How does a binder hold a surface where oily rings sit among charged side chains? This site, on a DNA-binding protein from Pseudomonadota (possibly one domain of it), is mostly helical and mixes phenylalanines with acids and arginines. Covering a ring sheds water favorably, while covering a charge usually calls for a polar partner.

Target sequence: MKKYTELDRIIMEKIGVTPIPFHLLFSHDDIPAECKKIAMKEGKSEPFRILDRRLQALRKAGNIRSTSKGWVRT

Starting binder, a nanobody: QVQLQESGGGLVQAGGSLRLSCTTSGFTNDNYSLSWFRQAPGEEREFVGRIFAAGGNTRYADSVKGRFTISRDNAKNTFYLQMNSLKTEDTAVYYCAAFQWGLQVDYWGQGTQVTVSS

Co-folded model of the target and the binder:
């Protein structure tokens, strides 16, 4: 249950009141690096899918919401 | 409805080049990854490469690095797979596929045959 704690923390640091689209989140050094670590441990070939899964989890938890211009804090 | 249509397949000699196209329709934004896969008879589908629709981030399989390039024509809703230095082992049906993040939905084209003769 703790394996996504660091990635989720980094994601929440980058998402604020100004929308940020997925491709810009993935352009930061720290997000792709953490996604790559998790993808390697899980045997997944595409690190960006890890980011998408965590964004969905954070949205379902009520922490963020999706807009046409990107992700924002709820 | 999101739709993907491949074209540009055909017969080419080893060492030659070929450009495949994937025409997209039905996307309302660029929140997706466009990937190329290939499948030879009796083989599992193999990842070739992908590009983000926004920002252009790319990744390629080791087997095609330096030979294949993925690009986008912003004006035509079309993605390309430029295949250079073709080998007989590149013979396959080539598919384009899109993954729409947020919705976590995959879309697939019907494929285009590429045959590389020696």

Structures and outcomes here all come from computation, and no affinity is measured. Numbering runs sequentially along each chain rather than by an antibody scheme. Each round alters the incumbent, the best binder so far.

## Round 1

Does changing Arg50 to Leu and Phe99 to Trp make the nanobody bind more or less avidly?

Prediction: Far less avidly. In the incumbent, Arg50 of the CDR2 loop forms a salt bridge with target Glu46 and touches target Phe48, while Phe99 of CDR3 rests against target Phe48, Arg49 and Asp52. The variant has no reliable pose, and neither substitution can be blamed alone.

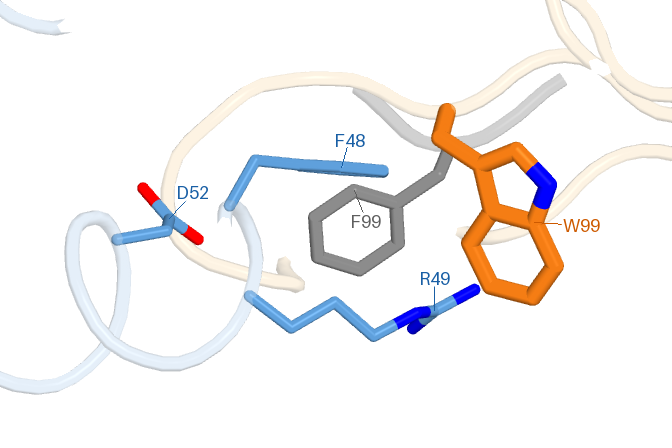
Phe99 to Trp is overlaid on the earlier pose, with the old side chain gray, the new one orange, and target Phe48, Arg49 and Asp52 blue. Each close-up shows one of several predicted models, with close polar atoms joined by dashes; the discussion ignores those that don't recur across predictions.

## Round 2

Is there any binding benefit from Gly102 to Ala?

Prediction: None, it is a large liability. This CDR3 glycine hydrogen-bonds through its backbone to target Asp52. Alanine adds only a methyl group, yet the binder can no longer be placed with confidence. The contacts do not explain why.

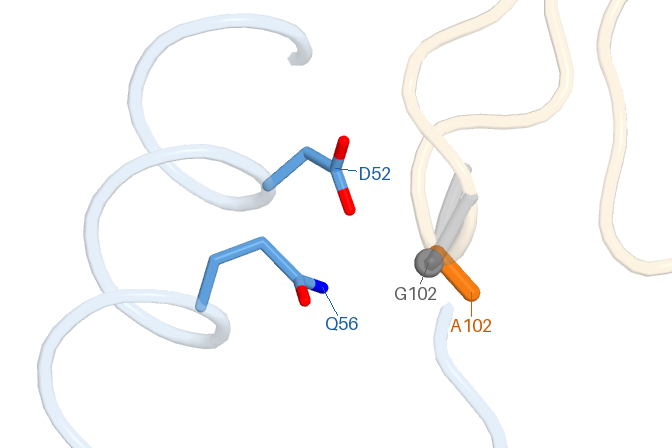
Gly102 to Ala is overlaid on the earlier pose beside target Asp52 and Gln56.

## Round 3

Would Ser33 to Tyr with Phe52 to Trp strengthen the binder's grip?

Prediction: No, the grip weakens greatly. Binder Ser33 in CDR1 and Phe52 in CDR2 both touch target Phe48, and the latter also meets target Phe26. Enlarging both may crowd this patch, though the variant gives no dependable structure to check.

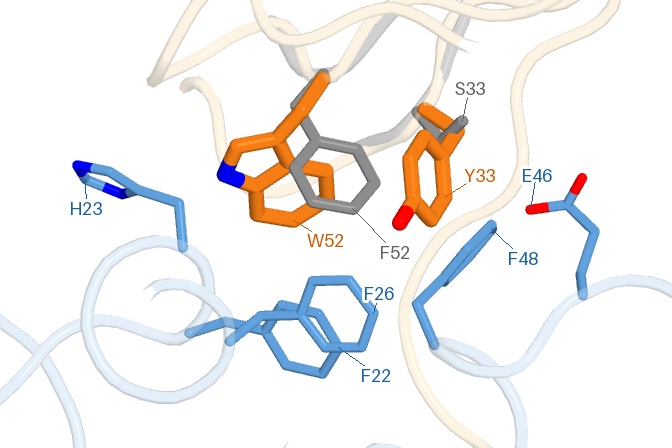
Ser33 to Tyr and Phe52 to Trp are overlaid on the earlier pose near target Phe22, His23, Phe26, Glu46 and Phe48.

## Round 4

What is the binding outcome of Gly102 to Leu?

Prediction: A reduction. The pose is uncertain, and so is the fate of the backbone bond to target Asp52. Leucine costs less than the smaller alanine, so bulk alone seems a poor explanation. The starting design remains the incumbent.

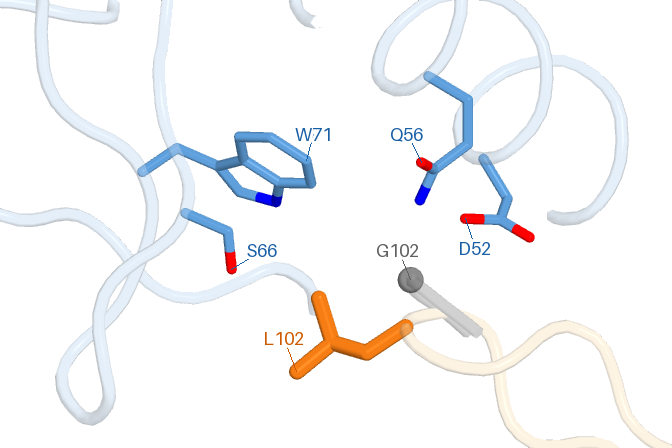
Gly102 to Leu is shown with target Asp52, Gln56, Ser66 and Trp71.

## Round 5

Judge the Trp101 to Phe variant: does binding drop?

Prediction: No, it climbs. This CDR3 tryptophan lies against target Phe22, Phe48 and Asp52. Phenylalanine keeps both aromatic partners and leaves the aspartate, which suggests that a compact, nonpolar ring suits this spot better. The substitution is carried forward.

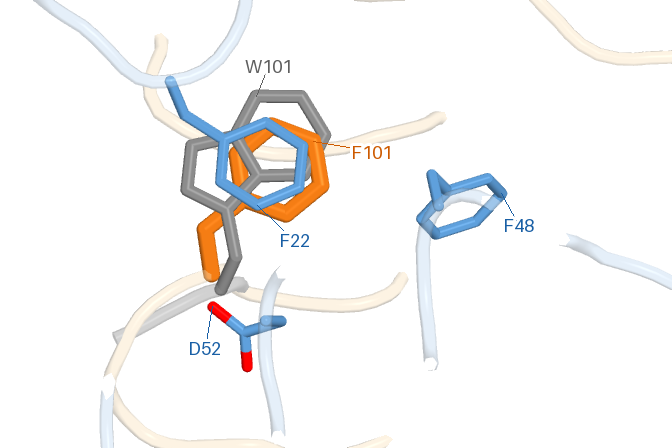
Trp101 to Phe is shown with target Phe22, Phe48 and Asp52.

## Round 6

With Phe99 to Tyr and Gly102 to Phe, does the variant bind more or less avidly than the incumbent?

Prediction: More avidly. Binder Tyr99 keeps the old ring's packing and adds a hydrogen bond to target Asp52, a natural partner for a hydroxyl. Binder Phe102 retains the backbone bond to that aspartate, adds one to target Gln56, and spreads across target Gln56, Arg59, Ser66 and Trp71.

Meanwhile, binder Arg50 and Arg59 lose their salt bridges to target Glu46, and binder Gln104 loses its hydrogen bond to target Asp52. The gains appear to outweigh these losses, though this round cannot divide the credit. Both substitutions are kept.

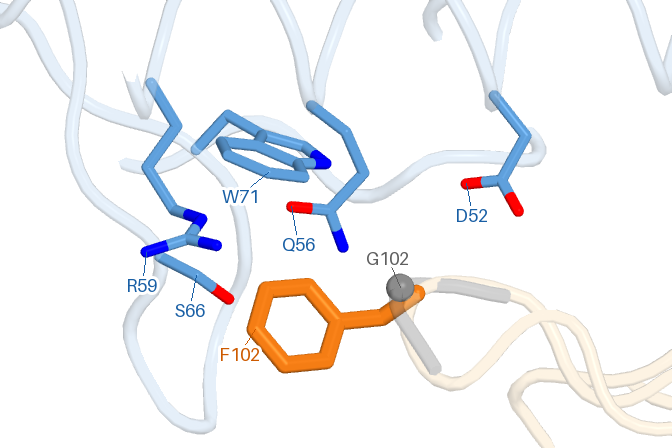
Gly102 to Phe is shown with target Asp52, Gln56, Arg59, Ser66 and Trp71.

## Round 7

Does Ser33 to Ala bring any binding benefit?

Prediction: Yes, a benefit. Either side chain touches target Phe48, but alanine has no hydroxyl needing water or a partner, so it plausibly sits better against the ring. Binder Arg59 gives up its hydrogen bond to the backbone of target Ser45. Ala33 joins the incumbent.

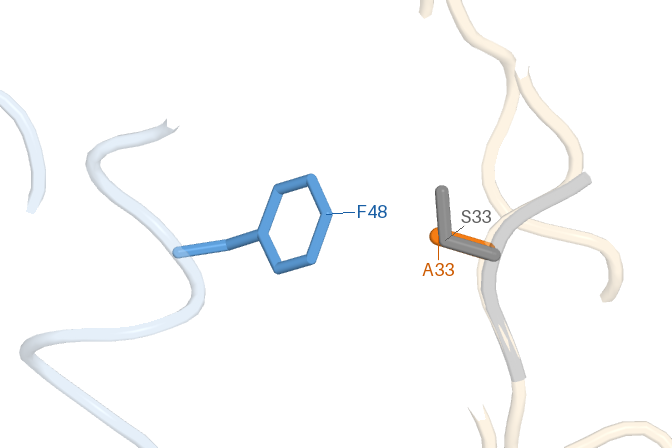
Ser33 to Ala is shown beside target Phe48.

## Round 8

Would Tyr99 to Lys with Gln100 to Asn tighten the binder's hold?

Prediction: No, it loosens sharply. Binder Tyr99 packs against the target and bonds to its Asp52, which neighboring Gln100 only grazes. Losing the ring is the likelier cause, but the changes come together and leave no trustworthy pose.

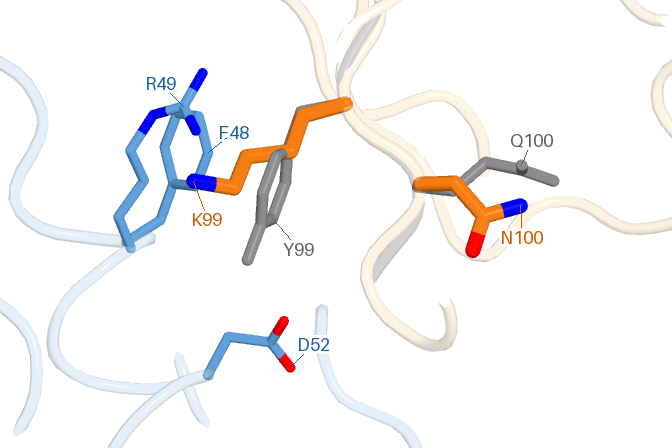
Tyr99 to Lys and Gln100 to Asn are overlaid on the earlier pose near target Phe48, Arg49 and Asp52.

## Round 9

What does Tyr99 to Ala do to binding?

Prediction: A large reduction. Alanine still reaches target Phe48 but loses the packing on target Arg49 and Asp52, along with the hydrogen bond. Binder Phe52 also parts from target His23, and binder Phe102 from target Arg59, suggesting that the tyrosine helps seat the wider interface.

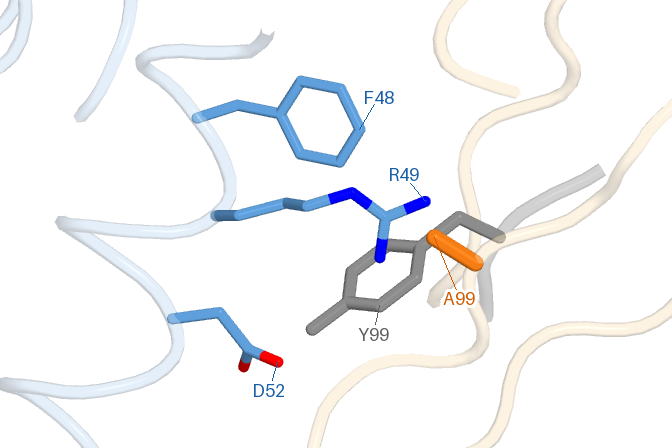
Tyr99 to Ala is shown with target Phe48, Arg49 and Asp52.

## Round 10

Consider Phe102 to Ser: does binding drop?

Prediction: Yes, it drops. Serine keeps the backbone bond to target Asp52 but loses the one to target Gln56 and all of the ring's packing. Binder Arg59 regains its bond to the backbone of target Ser45, apparently too little to compensate.

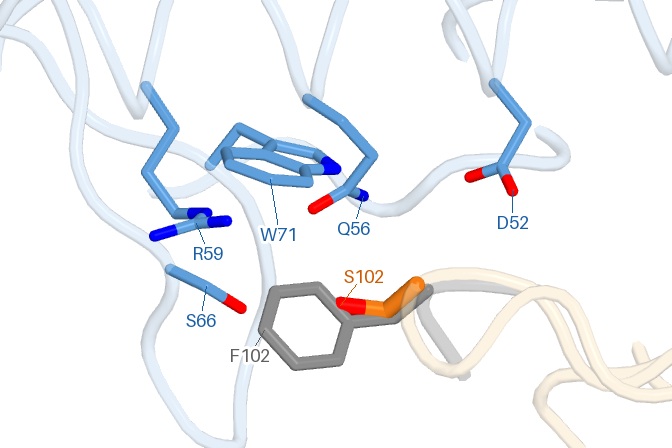
Phe102 to Ser is shown with target Asp52, Gln56, Arg59, Ser66 and Trp71.

## Round 11

Is the target bound more or less avidly after Tyr99 to Ile and Phe101 to Val?

Prediction: Far less avidly. Both incumbent rings touch target Phe48, and no convincing pose emerges without them. The shorter, branched replacements are still hydrophobic, so oiliness alone seems insufficient at one or both positions.

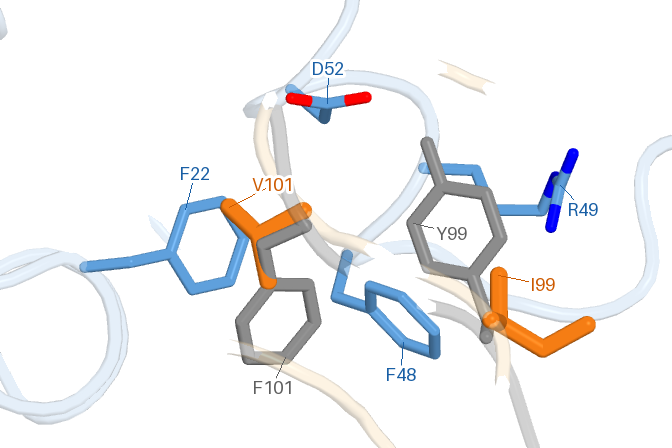
Tyr99 to Ile and Phe101 to Val are overlaid on the earlier pose near target Phe22, Phe48, Arg49 and Asp52.

## Round 12

Is there any binding benefit from Tyr99 to Arg?

Prediction: None, it is a severe liability. Arginine could in principle pair with target Asp52, but the tyrosine it replaces also lies against target Phe48 and Arg49. Lost ring packing and repulsion between arginines are possible causes, with no reliable pose to confirm either.

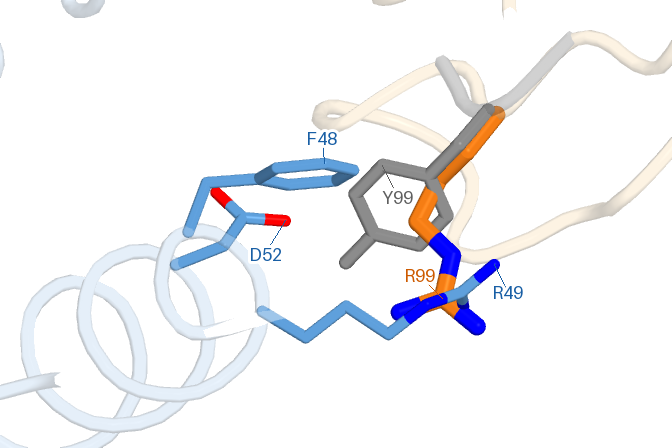
Tyr99 to Arg is overlaid on the earlier pose near target Phe48, Arg49 and Asp52.

## Round 13

Would Phe102 to Leu with Asp106 to Tyr strengthen the grip?

Prediction: No, it weakens greatly. The pair removes both the ring that reaches target Trp71 and the CDR3 charge that forms a salt bridge with target Arg49. The variant's placement is uncertain, and the cost of losing the bridge cannot be separated out.

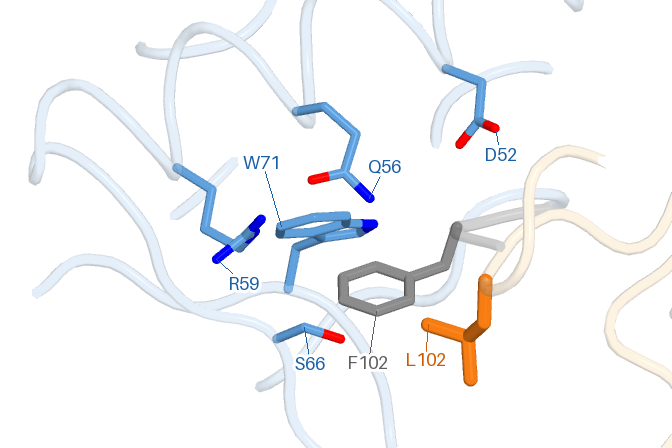
Phe102 to Leu is overlaid on the earlier pose near target Asp52, Gln56, Arg59, Ser66 and Trp71.

## Round 14

What is the binding outcome of Phe101 to Tyr?

Prediction: A large reduction. The ring stays on target Phe22 but leaves target Phe48, and binder Arg59 comes near the like charge of target Lys36. The added hydroxyl may be hard to accommodate in this nonpolar spot, shifting the ring. Unlike the tyrosine at binder position 99, this one finds no hydrogen bond to the target.

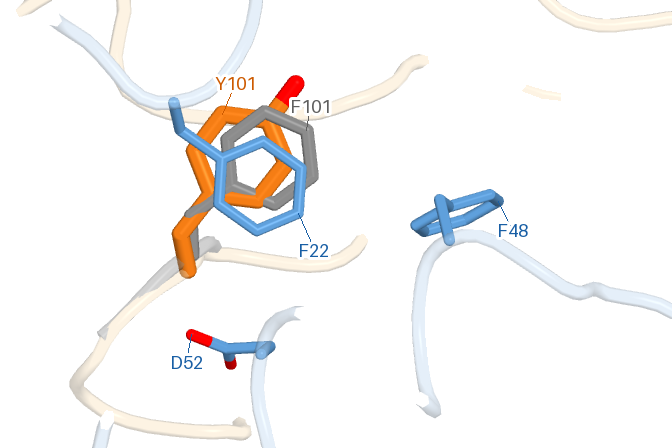
Phe101 to Tyr is shown with target Phe22, Phe48 and Asp52.

## Round 15

Judge the Ser35 to Ala variant: does binding fall?

Prediction: Yes, steeply. This CDR1 serine only brushes target Glu46, yet the variant has no well-defined pose. Direct contacts do not account for this, although the hydroxyl might support the nanobody's own structure.

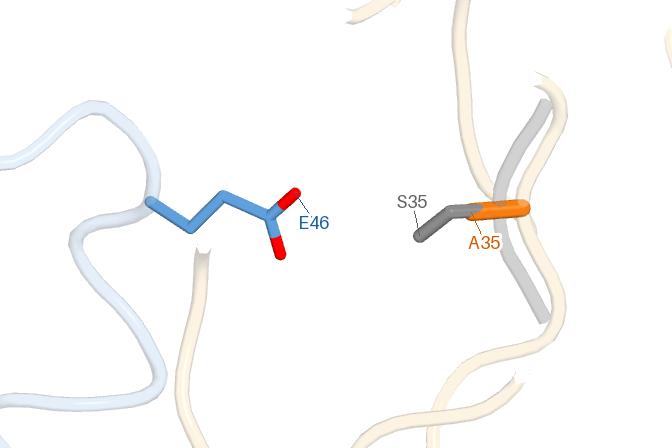
Ser35 to Ala is overlaid on the earlier pose beside target Glu46.

## Round 16

Do Asn31 to Gln and Phe52 to Leu make the nanobody bind more or less avidly?

Prediction: Much less avidly. Position 31 in CDR1 skims target Phe22 with either side chain. Binder Phe52 spans target His23, Phe26 and Phe48, whereas leucine reaches only the histidine. Lost aromatic packing is the likelier cause, though neither substitution is tested alone.

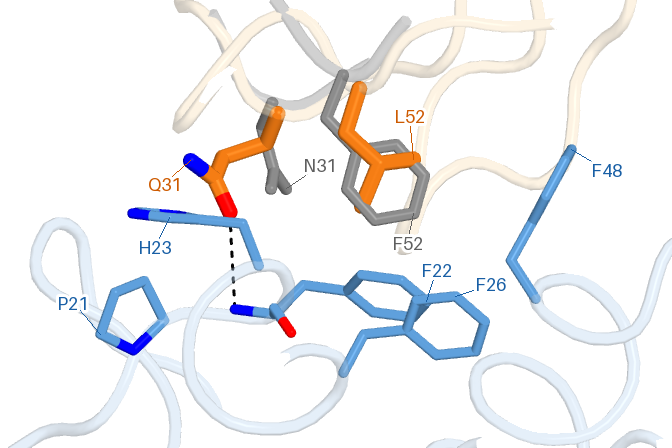
Asn31 to Gln and Phe52 to Leu are shown with target Pro21, Phe22, His23, Phe26 and Phe48.

## Round 17

Does Phe102 to Leu on its own offer any binding benefit?

Prediction: None, it is a large liability. Leucine keeps the backbone bonds to target Asp52 and Gln56 and still touches target Ser66 and Trp71, but no longer packs against target Gln56 and Arg59. A flat ring may cover those long side chains better. Serine keeps fewer contacts here yet costs less, so contacts tell only part of the story.

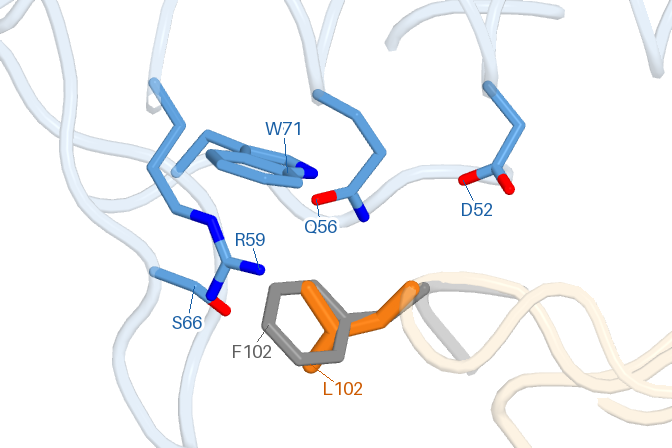
Phe102 to Leu is shown with target Asp52, Gln56, Arg59, Ser66 and Trp71.

## What the target wants

The best design is the incumbent from round 7, carrying Ser33 to Ala, Phe99 to Tyr, Trp101 to Phe and Gly102 to Phe. It is predicted to bind far better than the start, with moderate confidence in the modelled interface.

Final sequence: QVQLQESGGGLVQAGGSLRLSCTTSGFTNDNYALSWFRQAPGEEREFVGRIFAAGGNTRYADSVKGRFTISRDNAKNTFYLQMNSLKTEDTAVYYCAAYQFFLQVDYWGQGTQVTVSS

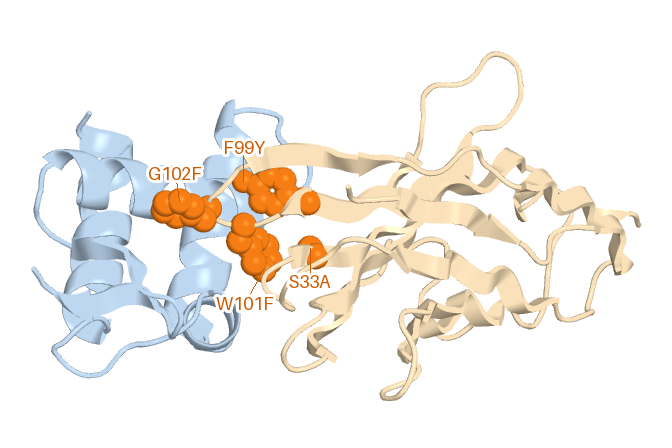
The whole final complex is shown with the target pale blue, the binder pale orange, and side chains that differ from the start as orange spheres.

The predictions favor a binder that surrounds target Phe48 with closely fitted side chains. That means a small, nonpolar alanine at binder position 33 and phenylalanines at 52 and 101, which also reach target Phe26 and Phe22 respectively. At binder position 99 they favor a tyrosine that both packs and hydrogen-bonds to target Asp52. At 102 they favor a phenylalanine that extends the interface over target Gln56, Arg59, Ser66 and Trp71.

The favored design also keeps binder Arg50 against target Phe48 and the salt bridge from binder Asp106 to target Arg49, though neither is tested alone. Salt bridges to target Glu46 appear expendable when other contacts are gained.

The predictions argue against alanine or a positive charge at binder position 99, tyrosine at 101, alanine, serine or leucine at 102, and enlarging 33 and 52 together. They also favor leaving binder Ser35 in place, however little of the target it touches.